Varying a minibinder against a nucleotide hydrolase

The target is oxidized purine nucleoside triphosphate hydrolase from Micrococcales, or possibly one domain of it: MCLLFVIDTESRQVLLGSKRNGLGSGRVVGLGGHVEVDEEPRDAAVRESFEEAQVRVMPDALTGAGTVSFRFPAKPAWDQDVHVFTAHAWDGVPVVSDEIDPEWHAMDELPWTRMWDDARYWLPQVLAGSTIRASVEFAEDNATVSDARVELLT

The starting binder has 87 residues: NYPYFQYILSRMSPEARAQMNRILARLARGGLNDAIFARALRQLRRERRIQRAEQAALRGEDPPPPDIQMASSMSDDEREELRRLLQ

The predicted pose of the binder on its target:
Amino acid sequence: MCLLFVIDTESRQVLLGSKRNGLGSGRVVGLGGHVEVDEEPRDAAVRESFEEAQVRVMPDALTGAGTVSFRFPAKPAWDQDVHVFTAHAWDGVPVVSDEIDPEWHAMDELPWTRMWDDARYWLPQVLAGSTIRASVEFAEDNATVSDARVELLT
Amino acid sequence: NYPYFQYILSRMSPEARAQMNRILARLARGGLNDAIFARALRQLRRERRIQRAEQAALRGEDPPPPDIQMASSMSDDEREELRRLLQ
């Protein structure tokens, strides 16, 4: 899995979007998705940002921001590890697709109630430029965080 | 845009690139632009996920985990196709 946050440093906004399909439809999420077989997480982030929203990010504009591990004791099949990236340089105007409806949000006014419960624990550190190693465990409802551990690597 | 598309293609496995080129041959008959390339990428993902799900079902394996914090996910159409294949 990969996750990419495109940051407009001048306006202090982050590119998110309303998810249109699947688990978490209607929630606000970042760009990203599955890392394909024989694909590097960085290459997946470049491909997914273009695939989903026609946002062009060159690989040398990506900064690795660490990892988030999701654990669902009530639904272990959902367990996944996510490589997180940021970018401050991109090209193109975000376009709605069947996967996401893009939304720019002020970094100090993130729509927490529309996002997955874990994002409040680690996303502010990523947007501040930190590299993280986060571990998130969900409660039996598979939606509420029961435990979150965030380690700053830089 | 052409160098950017070539970069994306260059990072694919030979098999994935060959499949993508077949999709582009159909979708880009009237020319290639950002919307067509993005649509081709989404089509490639759908086709490859169906292929992997068919092979996983033959081996009795579980489907891949859902996307949590990211936009890309199995659409309702993809989910229906997989349900049909797994019957």

The site has two parts. The binder's first and third helices lie against a target helix bearing Phe50 and the acidic Asp43, Glu48, Glu51 and Glu52. A binder loop, from Pro65 to Ser73, reaches into a pocket lined by the target's Leu3, Lys19, Phe70 and Trp116.

All structures and binding effects here are computed, and none is measured. Each design adds mutations to the template, the best design so far, and is compared with it.

What does R45K do in the binder's third helix? It gives a predicted gain and becomes the template. Arg45 forms salt bridges with the target's Glu51 and Glu99. Lysine keeps them, adds one to Glu48 and rests against Glu51. Since the charge is the same, the benefit may come from how lysine's compact tip fits among the acids.

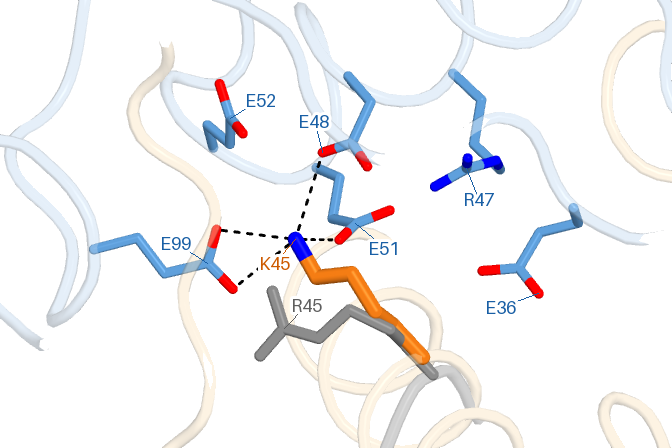
R45K, old side chain gray and new orange, with target residues including Glu48, Glu51 and Glu99 in blue. The close-ups each come from a single predicted structure, whose polar contacts are dashed; the description keeps to bonds found in a majority of the models.

How do R48F and P66K fare together? They rank far lower. In the template, Arg48 on the third helix pairs with the target's Glu36, while Pro66 in the loop sits against the target's Leu23 and Trp78. The variant cannot be placed reliably, so its contacts are unknown. Losing a charge pair or loosening a proline-stiffened loop could each be responsible.

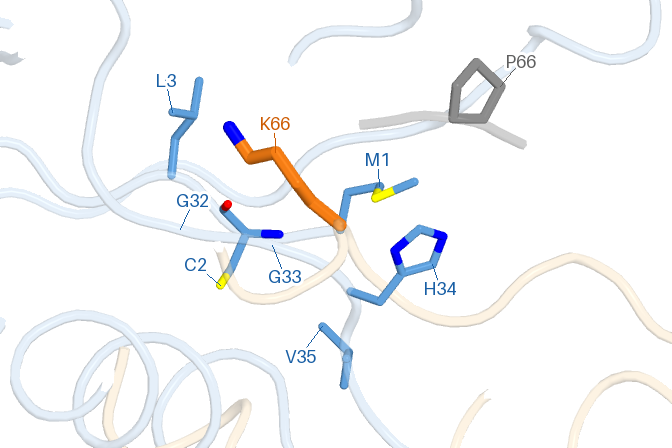
P66K laid onto the template's pose, near target Met1, Gly33 and His34.

What about D67Q with S72W, both in the loop? Predicted binding is reduced. Asp67 hydrogen-bonds to the target's Lys19 and His34, and Ser72 to its Gly32 and Glu52. Afterwards Gln67 merely leans on target Met1, Trp72 finds no lasting partner, and the binder shifts. Tryptophan may be too bulky here, though either mutation could cause the loss.

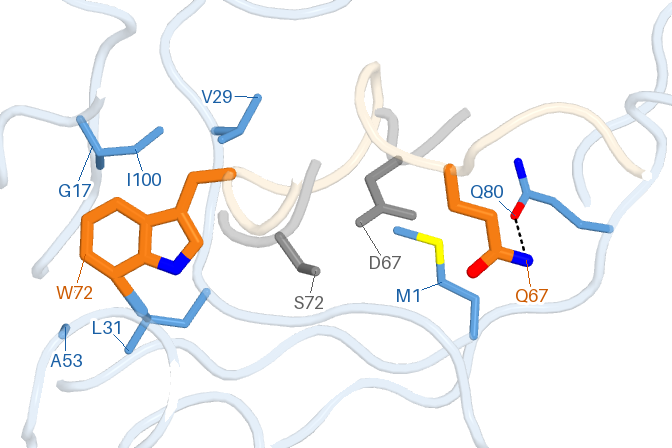
S72W and D67Q, with the old binder laid onto the new pose, near target Met1, Val29 and Gln80.

And S72D by itself? It ranks about level, so the template stays. Aspartate trades serine's backbone hydrogen bonds for contact with the target's Gly33 and a bond to the backbone of His34. It also brings negative charge near the target's Glu48 and Glu99, which may cancel any benefit.

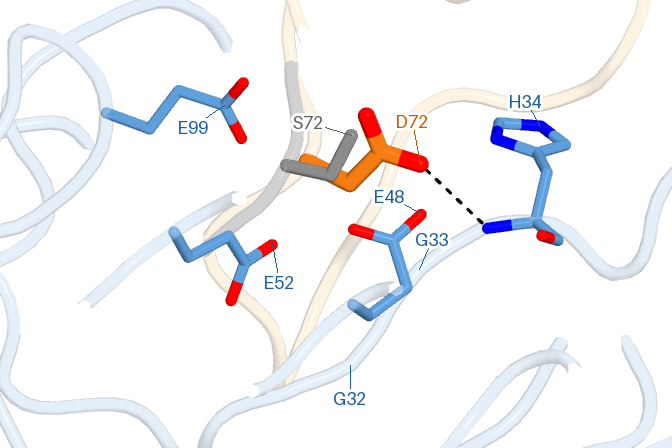
S72D among target Gly32, Gly33, His34, Glu48 and Glu99.

What happens with N1D and F5H, at the binder's N-terminal end? Predicted binding is essentially unchanged. Asp1 gives up the hydrogen bond that Asn1 makes to the target's Arg56, while His5 lies against target Phe50 as phenylalanine does. The terminal bond looks dispensable, and another ring seems adequate at position 5.

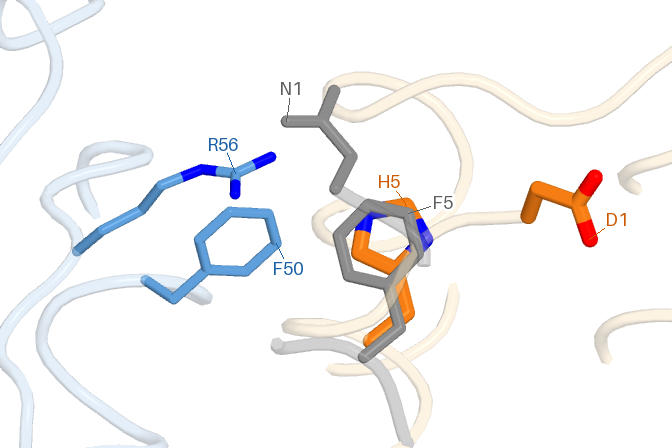
F5H and N1D beside target Phe50 and Arg56.

How does the pocket respond to Q69W? There is no clear predicted gain or loss. Tryptophan keeps glutamine's hydrogen bonds to the target's Gly30 and Asp118 and reaches further, to Val29, Met115 and Ala119. However, the binder's Ala71 and Ser72 lose backbone hydrogen bonds, so the fuller pocket may come at the expense of the neighboring loop.

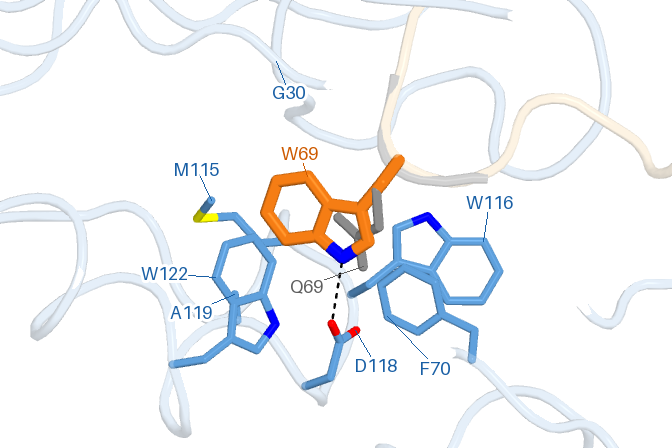
Q69W with target Gly30, Phe70, Trp116 and Asp118.

What follows from Y7R and R11Q in the first helix? The result is a large predicted loss. Tyr7 normally rests on the target's Pro59, and Arg11 forms a salt bridge with its Asp43. No dependable pose emerges for the variant. Removing both the ring and the charge pair plausibly unseats this helix, but their shares cannot be separated.

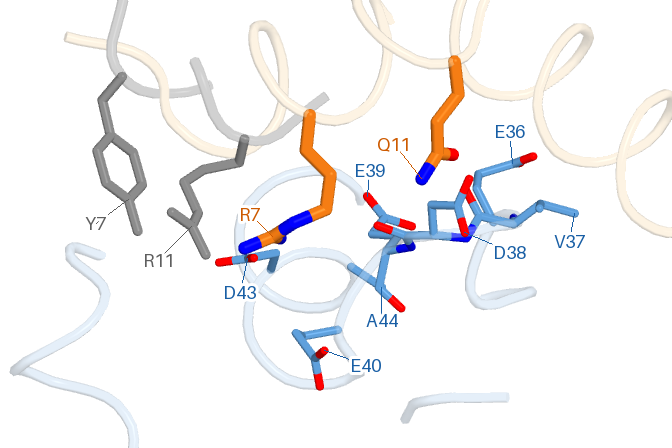
Y7R and R11Q laid onto the template's pose, near target Asp38, Glu40 and Asp43.

Where does R52E with M70W land? It ranks about the same as the template. On the third helix, Glu52 now faces target Glu36 with a like charge, but the binder's Arg49 takes over the salt bridge. In the pocket, Trp70 exchanges methionine's contacts, including the target's Met1, Leu3 and Val82, for Val29. The binder shifts, which may help it absorb both changes.

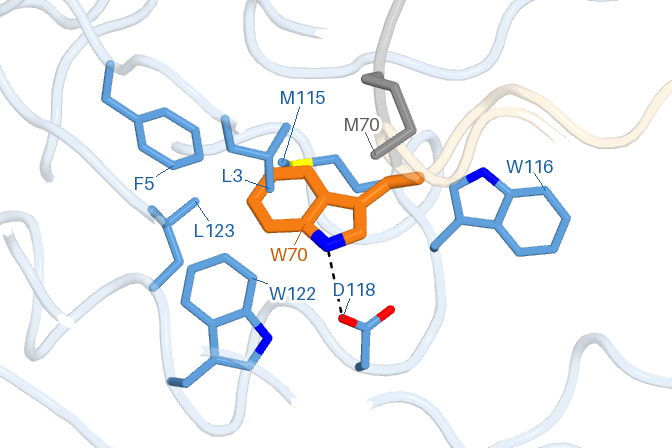
M70W, with the old binder laid onto the new pose, near target Leu3, Trp116 and Trp122.

What does M74A do, further along the loop? It leaves predicted binding where it is. Met74 only grazes the target's Gly22, and alanine has no consistent contact. Nearby backbone bonds to target Lys19 drop out without evident cost, and the methionine seems to contribute little.

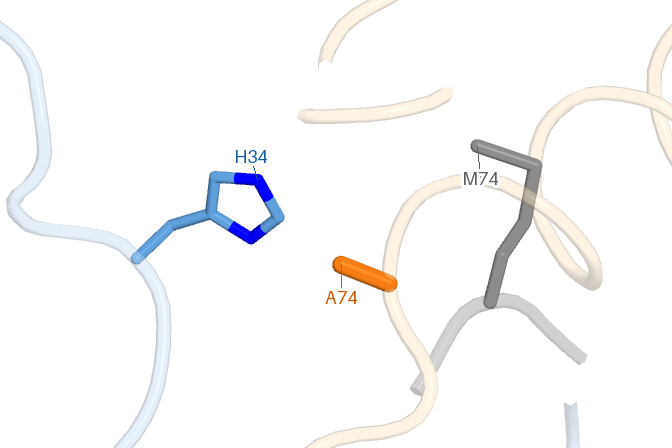
M74A near target His34.

How about R11N in the first helix with M70F in the loop? The pair is predicted to destabilize the complex severely, and its position on the target is uncertain. Asparagine cannot reproduce Arg11's salt bridge to target Asp43, and phenylalanine puts a rigid ring where methionine meets target Leu3. Both designs lacking Arg11 fare badly, whereas one with Trp70 holds level, so suspicion falls on position 11, without proof.

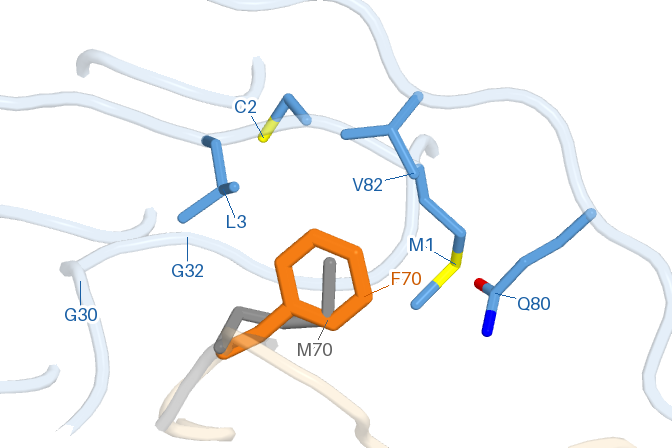
M70F among target Met1, Leu3, Gly32 and Val82.

What comes of L44W in the third helix? Predicted binding is improved, and this design becomes the template. Leu44 makes no sustained contact, but tryptophan reaches the target's Glu36 and Arg47. Its broad ring can lie along the carbon portions of charged side chains, which probably turns an idle position into useful interface.

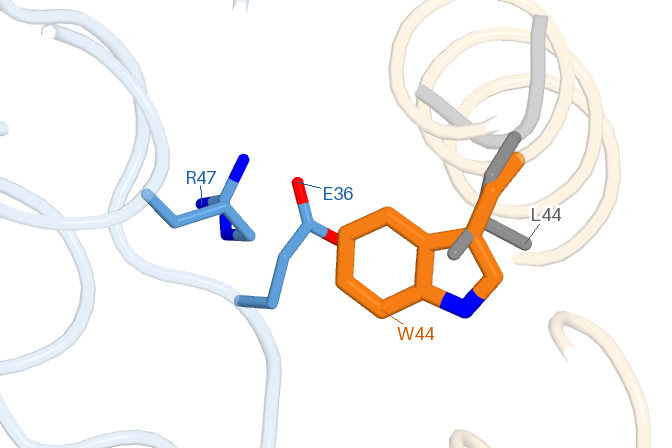
L44W beside target Glu36 and Arg47.

How does S73K fare in the loop? The ranking hardly moves. Serine only brushes the target's Glu99, while lysine forms a salt bridge with its Glu52. Meanwhile the binder's Pro65 and Pro66 lose some contacts, perhaps offsetting the new charge pair.

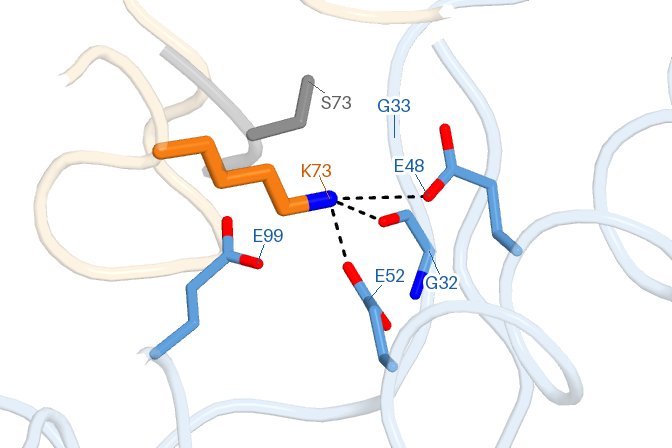
S73K near target Glu48, Glu52 and Glu99.

What if Y4F in the first helix is paired with I68A in the loop? Predicted binding stays about the same. Phe4 loses tyrosine's hydrogen bond to the backbone of target Val57 but still nestles against Phe50, Arg56 and Met58. Ala68 sheds isoleucine's pocket packing yet keeps its backbone bond to target Trp116. The ring and that bond may be the parts that matter, although new contacts with target Asp38 could be compensating.

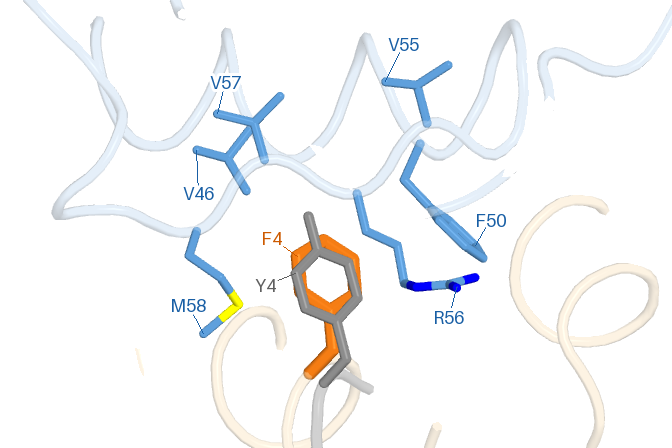
Y4F with target Phe50, Arg56, Val57 and Met58.

And F37V, in the third helix? It brings a large predicted loss. Valine still touches the target's Phe50, as phenylalanine does, so the contacts do not fully explain the drop. The binder's Phe5 does lose its hold on Phe50, and its Arg42 loses a salt bridge to target Glu51. The large ring may help set both helices in place.

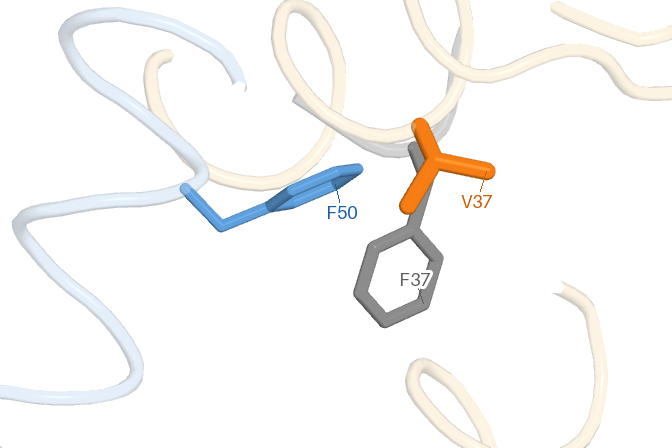
F37V beside target Phe50.

What do Y4R and I68V do together? This design ranks lower. Arg4 gives up tyrosine's contacts with the target's Phe50, Val57 and Met58 and sits near the like-charged Arg56, though it pairs with Asp91. Val68 retains much of isoleucine's packing. Because even alanine at 68 is tolerated alongside Phe4, losing the ring at position 4 is the likelier cause.

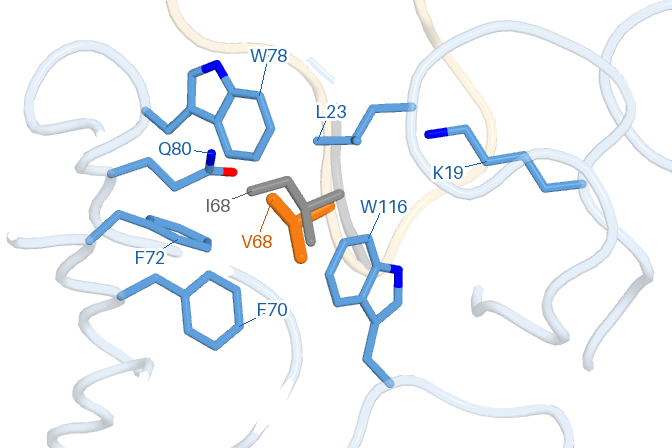
I68V among target Phe70, Phe72, Gln80 and Trp116.

What happens when M70G accompanies S72D? Together they are predicted to stabilize the complex, and both enter the template. Gly70 loses methionine's packing but keeps the backbone bond to target Lys19. Ser72 in the outgoing template rests on target Asn21, whereas Asp72 hydrogen-bonds to the target's Gly32, His34 and Glu52. S72D alone is neutral on an earlier template, so glycine's flexibility may help aspartate settle, but M70G is never tested separately.

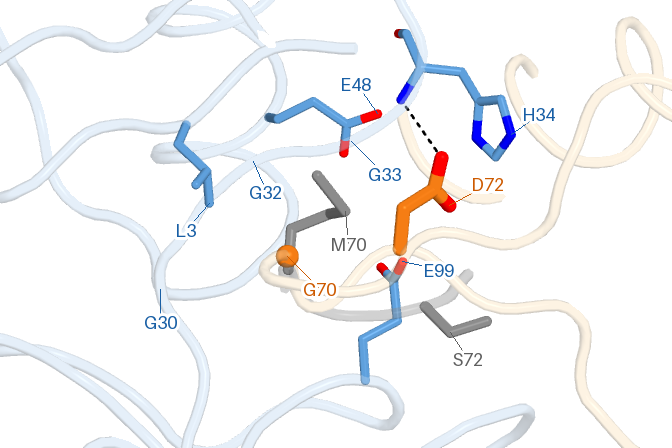
M70G and S72D with target Leu3, Gly32, Gly33 and His34.

How do R48S and E54L affect the third helix? They yield a predicted gain and are carried forward. Position 48 has only a glancing contact with target Glu36 before and after, and position 54 has no regular partner in either form. Elsewhere the binder's Leu41 gains contact with target Phe50, but the contacts offer no clear explanation.

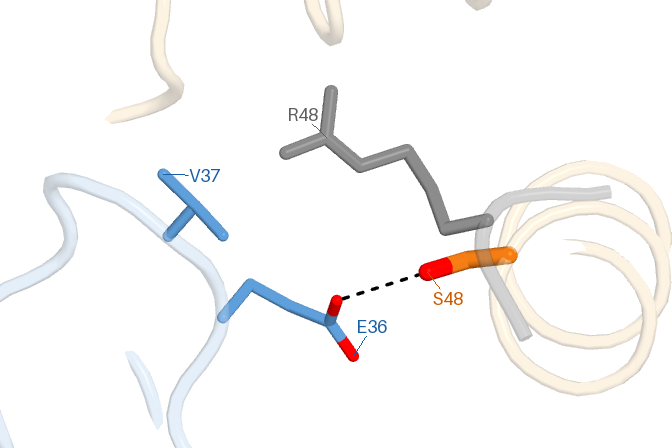
R48S near target Glu36 and Val37.

What does S73W do in the loop? Predicted binding is sharply reduced. In this template Ser73 hydrogen-bonds to the target's Lys19, while tryptophan makes no stable contact. The binder's Asp72 also loses a bond to target His34, and its Lys45 a salt bridge to target Glu52. Since lysine is tolerated here on an earlier template, the rigid bulk of the ring may be the problem.

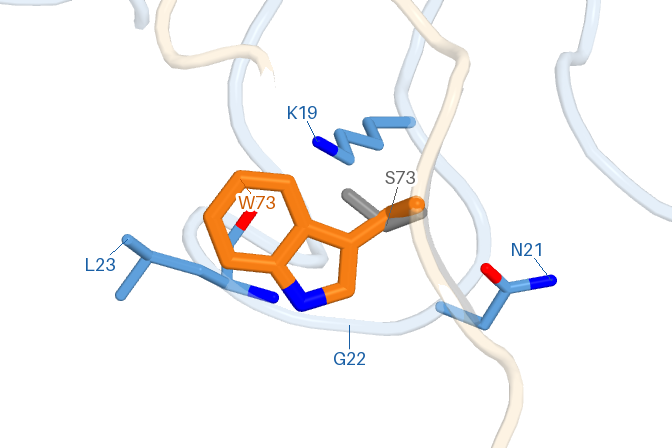
S73W near target Lys19, Asn21 and Leu23.

The best design carries L44W, R45K, R48S, E54L, M70G and S72D, and ranks far above the start in predicted binding: NYPYFQYILSRMSPEARAQMNRILARLARGGLNDAIFARALRQWKRESRIQRALQAALRGEDPPPPDIQGADSMSDDEREELRRLLQ

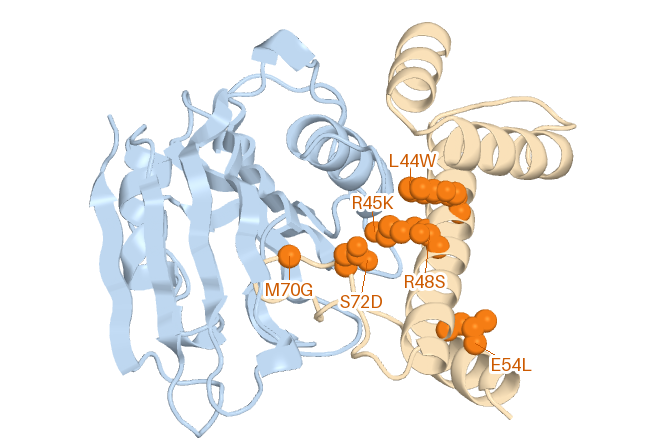
The final complex, target pale blue and binder pale orange, with side chains that differ from the start as orange spheres.

Along the binder's helices, the predictions favor aromatic rings at positions 4 and 37, around the target's Phe50, and tryptophan at 44, against its Glu36 and Arg47. They also favor well-placed positive charges: Lys45 among the target's Glu48, Glu51, Glu52 and Glu99, and probably Arg11 opposite its Asp43. The binder's Tyr7 and Pro66 are prudent to keep, though each is changed only alongside another mutation.

In the pocket, the predictions favor a loop that keeps its hydrogen bonds to the target's Lys19, Gly30, His34 and Trp116, with Gly70 and Asp72 together and a small polar serine at 73. Extra bulk brings no predicted gain at 69 or 70. The substitutions to avoid are valine at 37 and tryptophan at 73 and, on the less certain evidence of paired mutations, arginine at 4, a neutral side chain at 11 and tryptophan at 72.